# Side-chain substitutions in a minibinder against an SH3 domain-containing protein

Target, an SH3 domain-containing protein from Pterygota (possibly one domain of it): MWVPTKNKKYGVAVYNWEGDTRYALPLEIGDTVQILEECEGWFRGFCIKNRSLKGIFPVSYVCIKSCRVENEGANEVVTPLEDPVVNEVTLVLREWGHIWKKLYLVSGSNQAAGVLCDGPNNEHGE

Starting binder, 74 residues in three helices: MSPHLRRLFRRIYRAMMRLRREPRASGGGRASRRARRAYFRAMREFIDALIAEVSGEDAEYLRMLMRSQAAKVQ

Here is the predicted structure of the unmutated complex.
């Protein structure tokens, strides 16, 4: 059962996630999202930069944050209240996520279903 | 960024460069696992040091970021 938020609620993505269904909202680290509804470990909302696309994402992939909101309506600007160095870290980790994908694609990506994380599949010794 | 944080950041960068240089033909070999662990360790140290310098809401955000990164490495 989806429970609507009483007041405007925002979060910042802490995970690069492409989503696993067409109902999912893709996330990149540092994206600011507005959270509209919650249901048992899931949020539903949209990225401030793409308001027309709504979707669901795990609650653990977003950190609830205080934000400054400017200009109501269609031109609403939402900015997280954060130390500037935190923004720098966010950008580094966002970039690292892209680097990790490149390493992943070189090693056979999601098409090679047993190689993600490489932990249990130790036959890669060659 | 403080000098201490800058030094920790450079360790992250070096760990990333080592990962990029590792041979891809063998996949998850010992060298690749060592490079991934070096990256995670450097990142952990950097984030822990930064958490001590920022407010509680930012600290929680950084903790969640680190948890997300740890899931990828493991």
């Amino acid at each position: 059962m989806w429970v609507p938020t009483k007041n405007k609620k925002y979060g910042v993505a802490v995970y690069n996630w492409e989503g696993d269904t067409r109902y999912a909202l893709p996330l990149e680290i540092g994206d600011t999202v507005q959270i509209l509804e919650e249901c048992e470990g899931w949020f539903r909302g949209f990225c401030i930069k793409n308001r027309s696309l709504k979707g669901i994402f795990p609650v653990s992939y977003v950190c609830i944050k205080s934000c400054r909101v400017e200009n109501e309506g269609a031109n609403e600007v939402v900015t997280p209240l954060e130390d500037p160095v935190v923004n720098e870290v966010t950008l580094v980790l966002r970039e690292w996520g892209h680097i990790w994908k490149k390493l992943y694609l070189v090693s056979g990506s999601n098409q090679a279903a047993g190689v993600l994380c490489d932990g249990p599949n130790n036959e890669h010794g060659e | 960024m403080s000098p201490h944080l800058r030094r920790l950041f450079r360790r992250i960068y070096r760990a990333m460069m080592r990962l990029r240089r590792e041979p891809r033909a063998s996949g998850g070999g010992r060298a690749s696992r060592r490079a991934r662990r070096a990256y995670f360790r450097a990142m952990r140290e950097f984030i822990d040091a930064l958490i001590a310098e920022v407010s509680g809401e930012d600290a929680e955000y950084l903790r969640m970021l680190m948890r997300s990164q740890a899931a990828k490495v493991q």

The target site has two parts. A helical surface presents the hydrophobic residues V85, V89, V92, L93, W96, I99, W100 and L103. Beside it, strands and loops carry V12, V14, Y15 and C63, along with the polar K65, S66, E82 and D83. Binder helices 1 and 2 face the helical surface, while helix 3 spans both parts.

All structures and binding effects described here are computed, not measured. Each step mutates the binder and is compared with the best design so far, from which it is made.

## 1. D58V

D58V is a predicted loss for binding. D58 forms a salt bridge with target K65 and a hydrogen bond to the backbone of target D83. Valine can supply neither, which probably explains the loss, although the variant cannot be placed reliably.

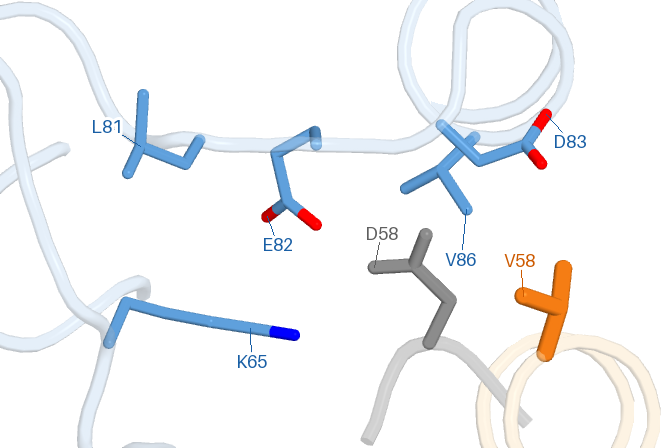
D58V near target K65, E82 and D83, with the old side chain gray, the new one orange and target residues blue. Only one of the repeated predictions is pictured each time, with dashes for its possible hydrogen bonds; the text follows the consensus of the predictions, so the two can differ.

## 2. S68E

As a result of S68E, predicted affinity holds. A hydrogen bond to the backbone of target V14 gives way to packing against target Y15, and the binder shifts, bringing its V73 onto target W100. These changes may offset each other. S68 stays.

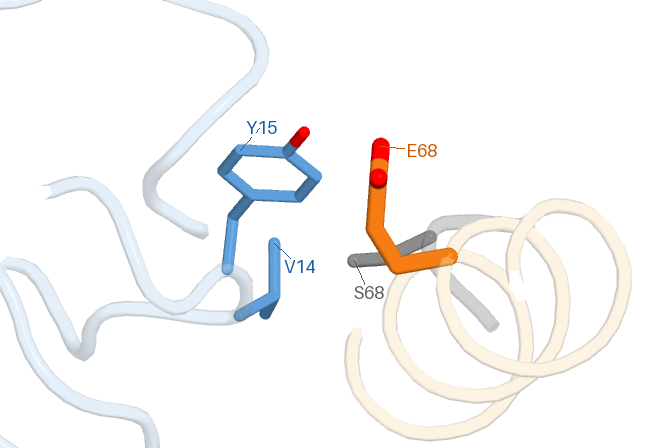
S68E beside target V14 and Y15.

## 3. D58M

For D58M, the computed effect on complex formation is a large loss. The variant's binding geometry is uncertain. With both a branched and a flexible nonpolar replacement faring worse, aspartate's polar interactions appear to matter, despite the like charge of nearby target E82.

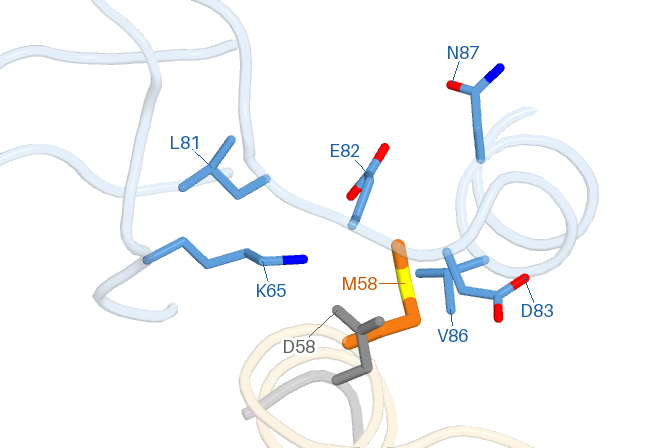
D58M superimposed on the earlier pose, near target K65, E82 and D83.

## 4. Q69T

Q69T is predicted to be binding-neutral. Glutamine rests against target L93, which the shorter threonine only grazes, suggesting that this contact contributes little. Q69 is retained.

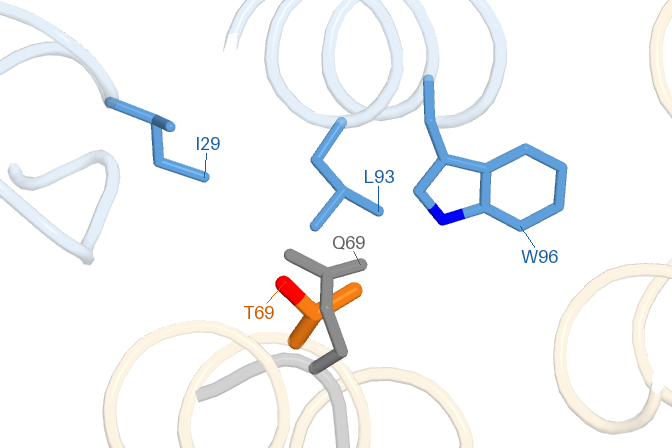
Q69T with target I29, L93 and W96.

## 5. P23I

With P23I, modelled affinity increases. Proline in helix 1 makes no lasting target contact, whereas isoleucine packs against target L103. The binder also moves, its L62 meeting target V86 and its M16 leaving target I99. Added hydrophobic contact and a more regular helix backbone may both help. P23I is carried forward.

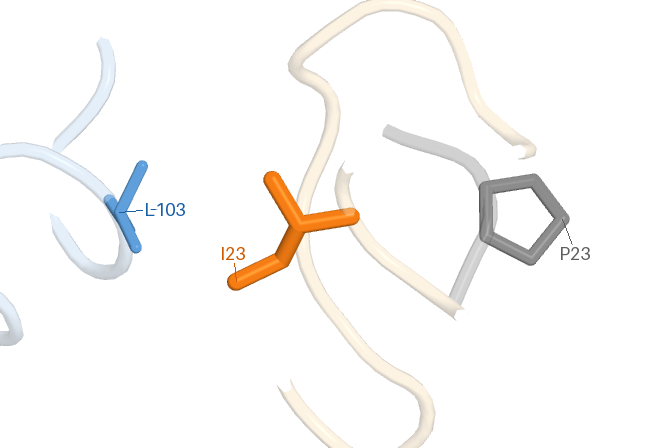
P23I beside target L103, with the old binder superimposed on the new pose.

## 6. L19V

For L19V, the computed effect on complex formation is negligible. Both side chains lie against target W96, so the smaller one seems sufficient. L19 remains.

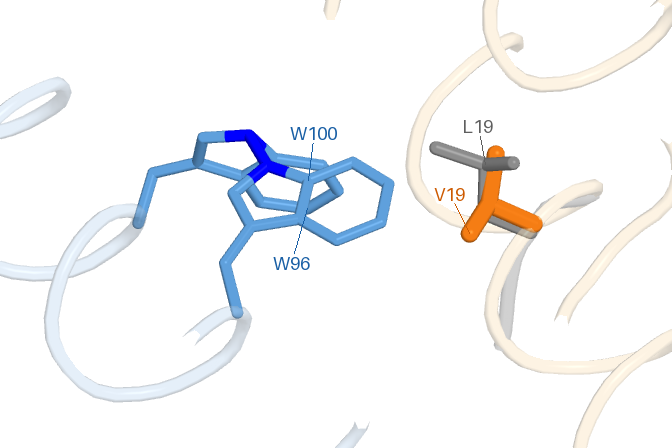
L19V near target W96 and W100, with the old binder overlaid on the new pose.

## 7. I12F

I12F is a predicted gain for binding. Isoleucine has no consistent target partner, but phenylalanine reaches target V92, plausibly filling hydrophobic space. Elsewhere, binder R20 gains target W96 and binder M43 loses target L93. F12 joins I23 in the best design so far.

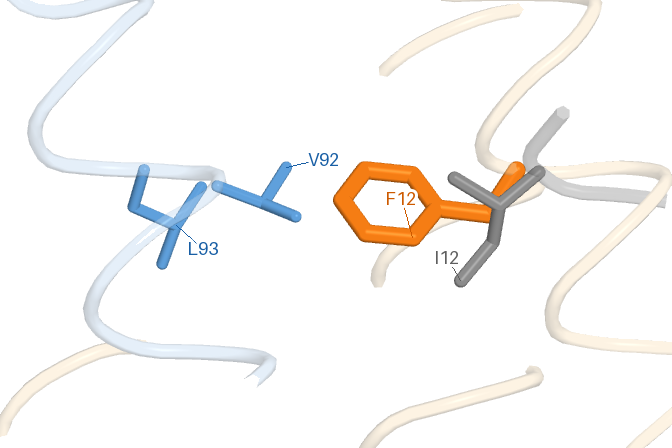
I12F with target V92 and L93.

## 8. L50V and A71E

As a result of L50V and A71E, expected affinity is about unchanged. Valine preserves leucine's contact with target V85, and glutamate brushes target Y15 where alanine had no stable contact. In a shifted pose, binder Y39 and L62 meet target W96 and V89, respectively, without evident benefit. Neither mutation is kept.

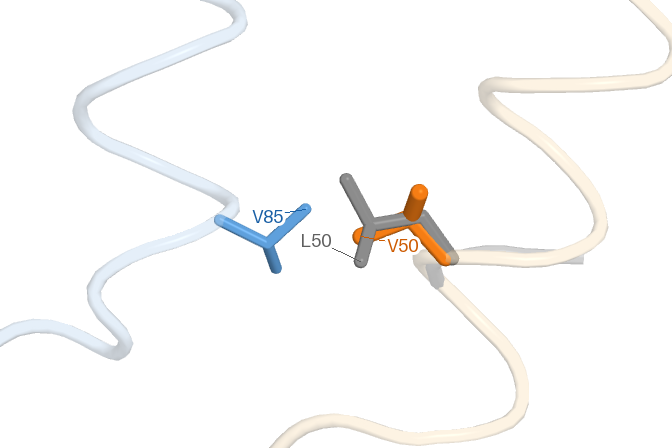
L50V beside target V85, with the old binder superimposed on the new pose.

## 9. L50G

L50G makes little computed difference to complex formation. Glycine gives up most of the contact with target V85, but the binder resettles. Its M1 engages target E88 and its F12 reaches target L93, while its M16 and R20 lose contacts. The new interactions may compensate for the missing side chain. L50 stays.

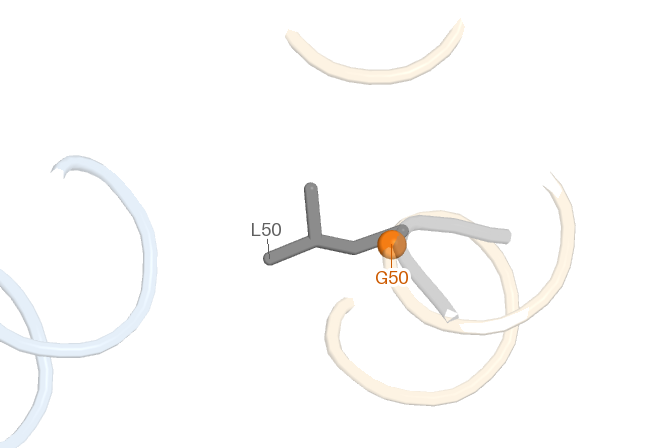
L50G, with the old binder overlaid on the new pose.

## 10. Q69W

Q69W is a modelled loss for binding. Glutamine now only skims target I29, whereas tryptophan presses against target I29, L93, W96 and W100. The pose changes, and binder R20 leaves target I99. The bulky ring may disturb the surrounding fit, so broader contact need not be an advantage.

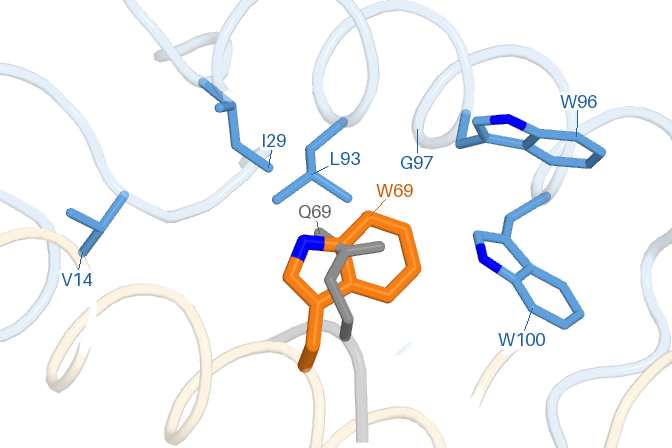
Q69W among target I29, L93, W96 and W100.

## 11. V73W

With V73W, predicted affinity holds. Valine has no persistent target contact, while tryptophan meets target W100 as the binder shifts. The contacts do not explain why this brings no gain. V73 is retained.

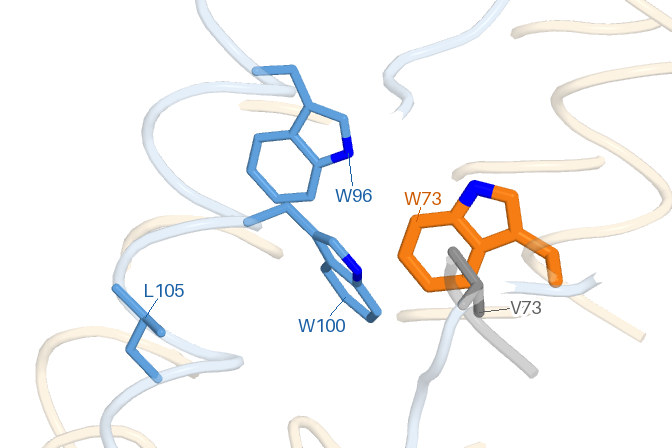
V73W near target W96, W100 and L105.

## 12. E60M

For E60M, the expected effect on complex formation is minimal. Although the pose moves, both side chains merely graze target C63, consistent with a peripheral position on helix 3. E60 remains.

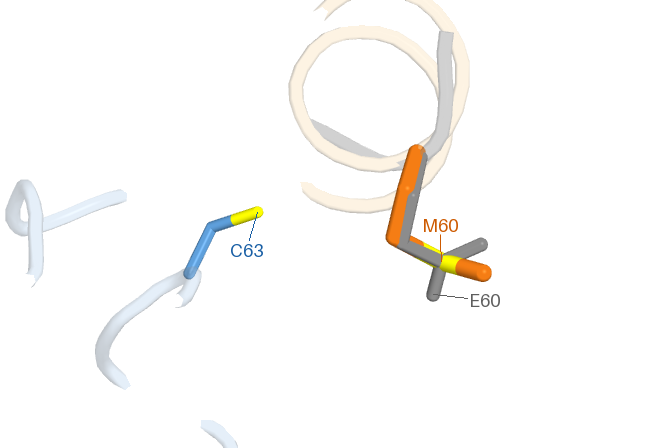
E60M beside target C63, with the old binder superimposed on the new pose.

## 13. F9L and L50V

Together, F9L and L50V are a predicted gain for binding. F9 only brushes target V92, whereas L9 sits against target V92 and W96. V50 keeps leucine's contact with target V85 and adds target V89. As the binder shifts, its M1 meets target E88 and its L19 meets target W100, though its M16 and R20 give up some packing.

The smaller side chains may let helices 1 and 2 seat better. Neither mutation is tested alone, so the gain belongs to the pair, and both are carried forward.

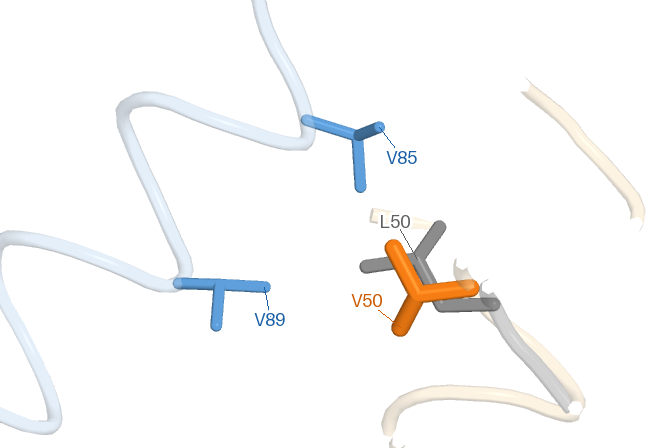
L50V with target V85 and V89.

## 14. Y13F

As a result of Y13F, computed affinity increases. Either ring lies against target W96, and binder L62 loses target V89, so the contacts offer no clear explanation. Removing the hydroxyl may lower the cost of burying the ring. F13 is kept.

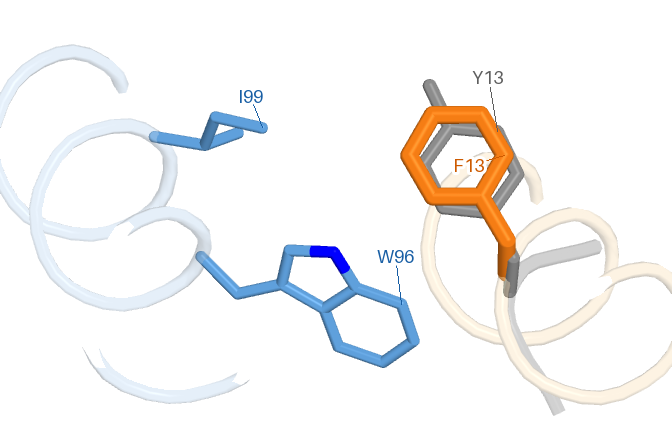
Y13F beside target W96 and I99.

## 15. F12I

For F12I, the predicted consequence for complex formation is a large loss. Phenylalanine now spans target L93 and W96, while isoleucine reaches only the latter. Binder M43 picks up both residues, apparently without compensating. As in step 7, the aromatic ring seems to fit this space better.

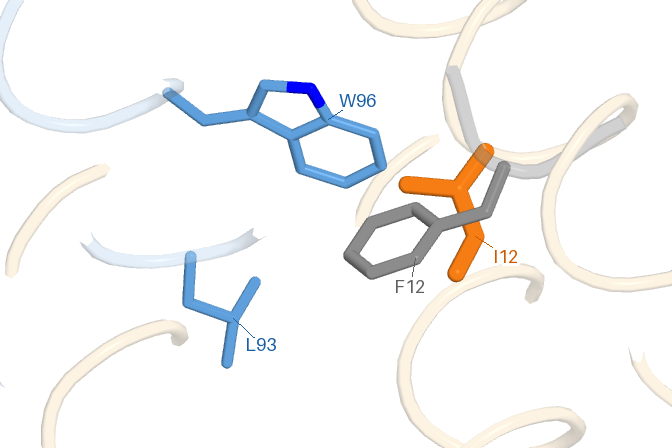
F12I with target L93 and W96.

## 16. M1G

M1G is a large modelled loss for binding. Methionine packs against target E88 and hydrogen-bonds to it through the binder backbone, while glycine maintains neither interaction. Binder L9 also loses target V92 and W96, and binder F12 loses target W96. The terminal side chain may therefore help hold helix 1 in place.

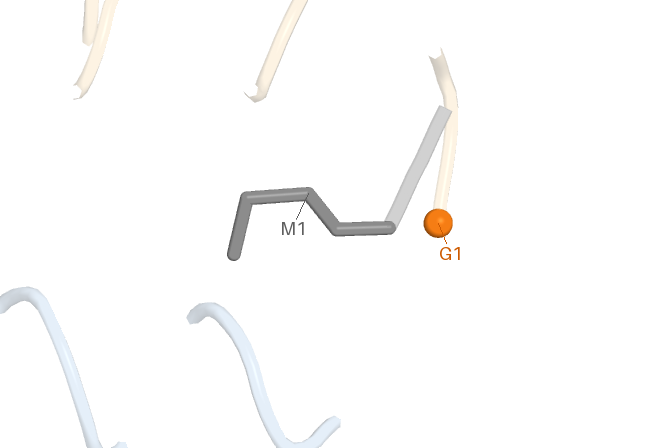
M1G, with the old binder overlaid on the new pose.

## 17. L9P and R24N

With L9P and R24N, predicted affinity decreases sharply. Position 9 loses target V92 and W96, and position 24 loses its light touch on target L103. The binder moves, and its F12 and F13 both leave target W96. Proline lacks a backbone NH and could distort helix 1, but the effects of the two mutations cannot be separated.

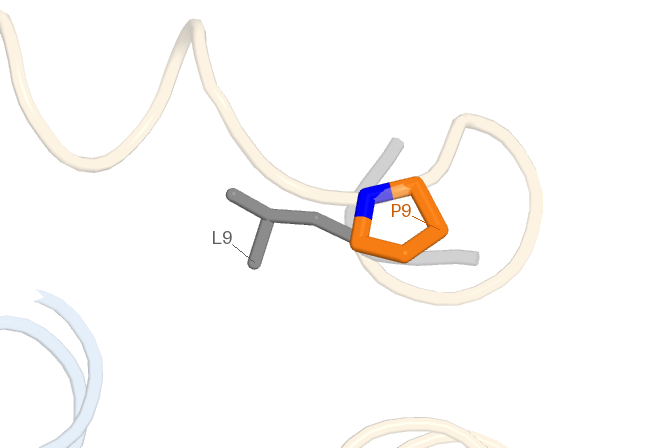
L9P, with the old binder superimposed on the new pose.

## 18. L19V and R20I

For L19V with R20I, the computed effect on complex formation is a gain. V19 retains little of leucine's contact with target W100. Position 20 trades target I99 for W100 while keeping target L103, and binder L65 leaves target I29. Isoleucine may suit this nonpolar patch better than charged arginine. L19V is neutral in step 6, but in a different background, so R20I cannot take sole credit. Both are kept.

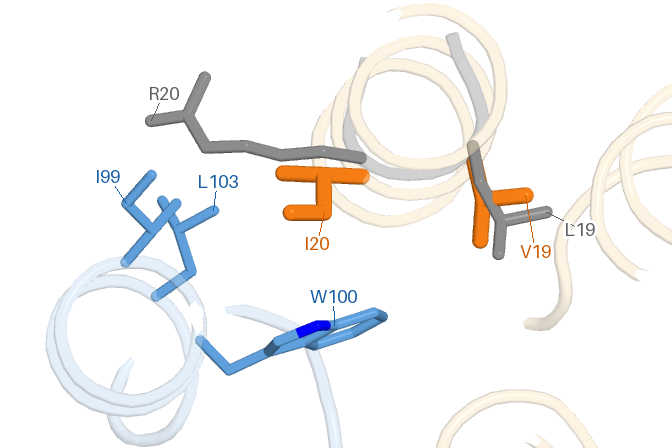
R20I and L19V with target I99, W100 and L103.

## The resulting design

The best design overall combines F9L, I12F, Y13F, L19V, R20I, P23I and L50V. It is predicted to bind far better than the start, and its interface is modelled with confidence.

Final sequence: MSPHLRRLLRRFFRAMMRVIREIRASGGGRASRRARRAYFRAMREFIDAVIAEVSGEDAEYLRMLMRSQAAKVQ

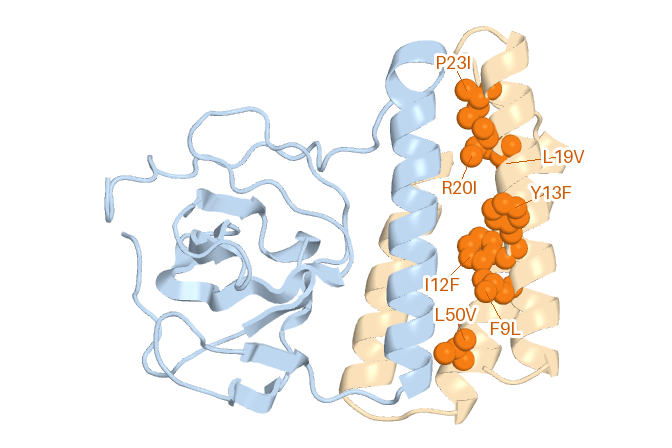
The final complex, with the target pale blue, the binder pale orange and side chains that differ from the start as orange spheres.

## What the target wants from a binder

The predictions favor a hydrophobic face on binder helix 1, covering target V92, W96, W100 and L103. Phenylalanine is preferred at positions 12 and 13, and isoleucine at 23. L9 with V50, and V19 with I20, are favored as pairs. Methionine at position 1 appears to secure this face at target E88.

On helix 3, the predictions favor aspartate at 58, facing target K65 and the backbone of target D83. Binder E57, Y61, M64 and L65 make the same contacts in the starting and final designs, but their preferences are untested. Positions 50, 60, 68, 71 and 73 tolerate the substitutions tried.

The predicted liabilities are a nonpolar residue at 58, isoleucine in place of the ring at 12, glycine at 1, bulky tryptophan at 69 and, probably, proline at 9.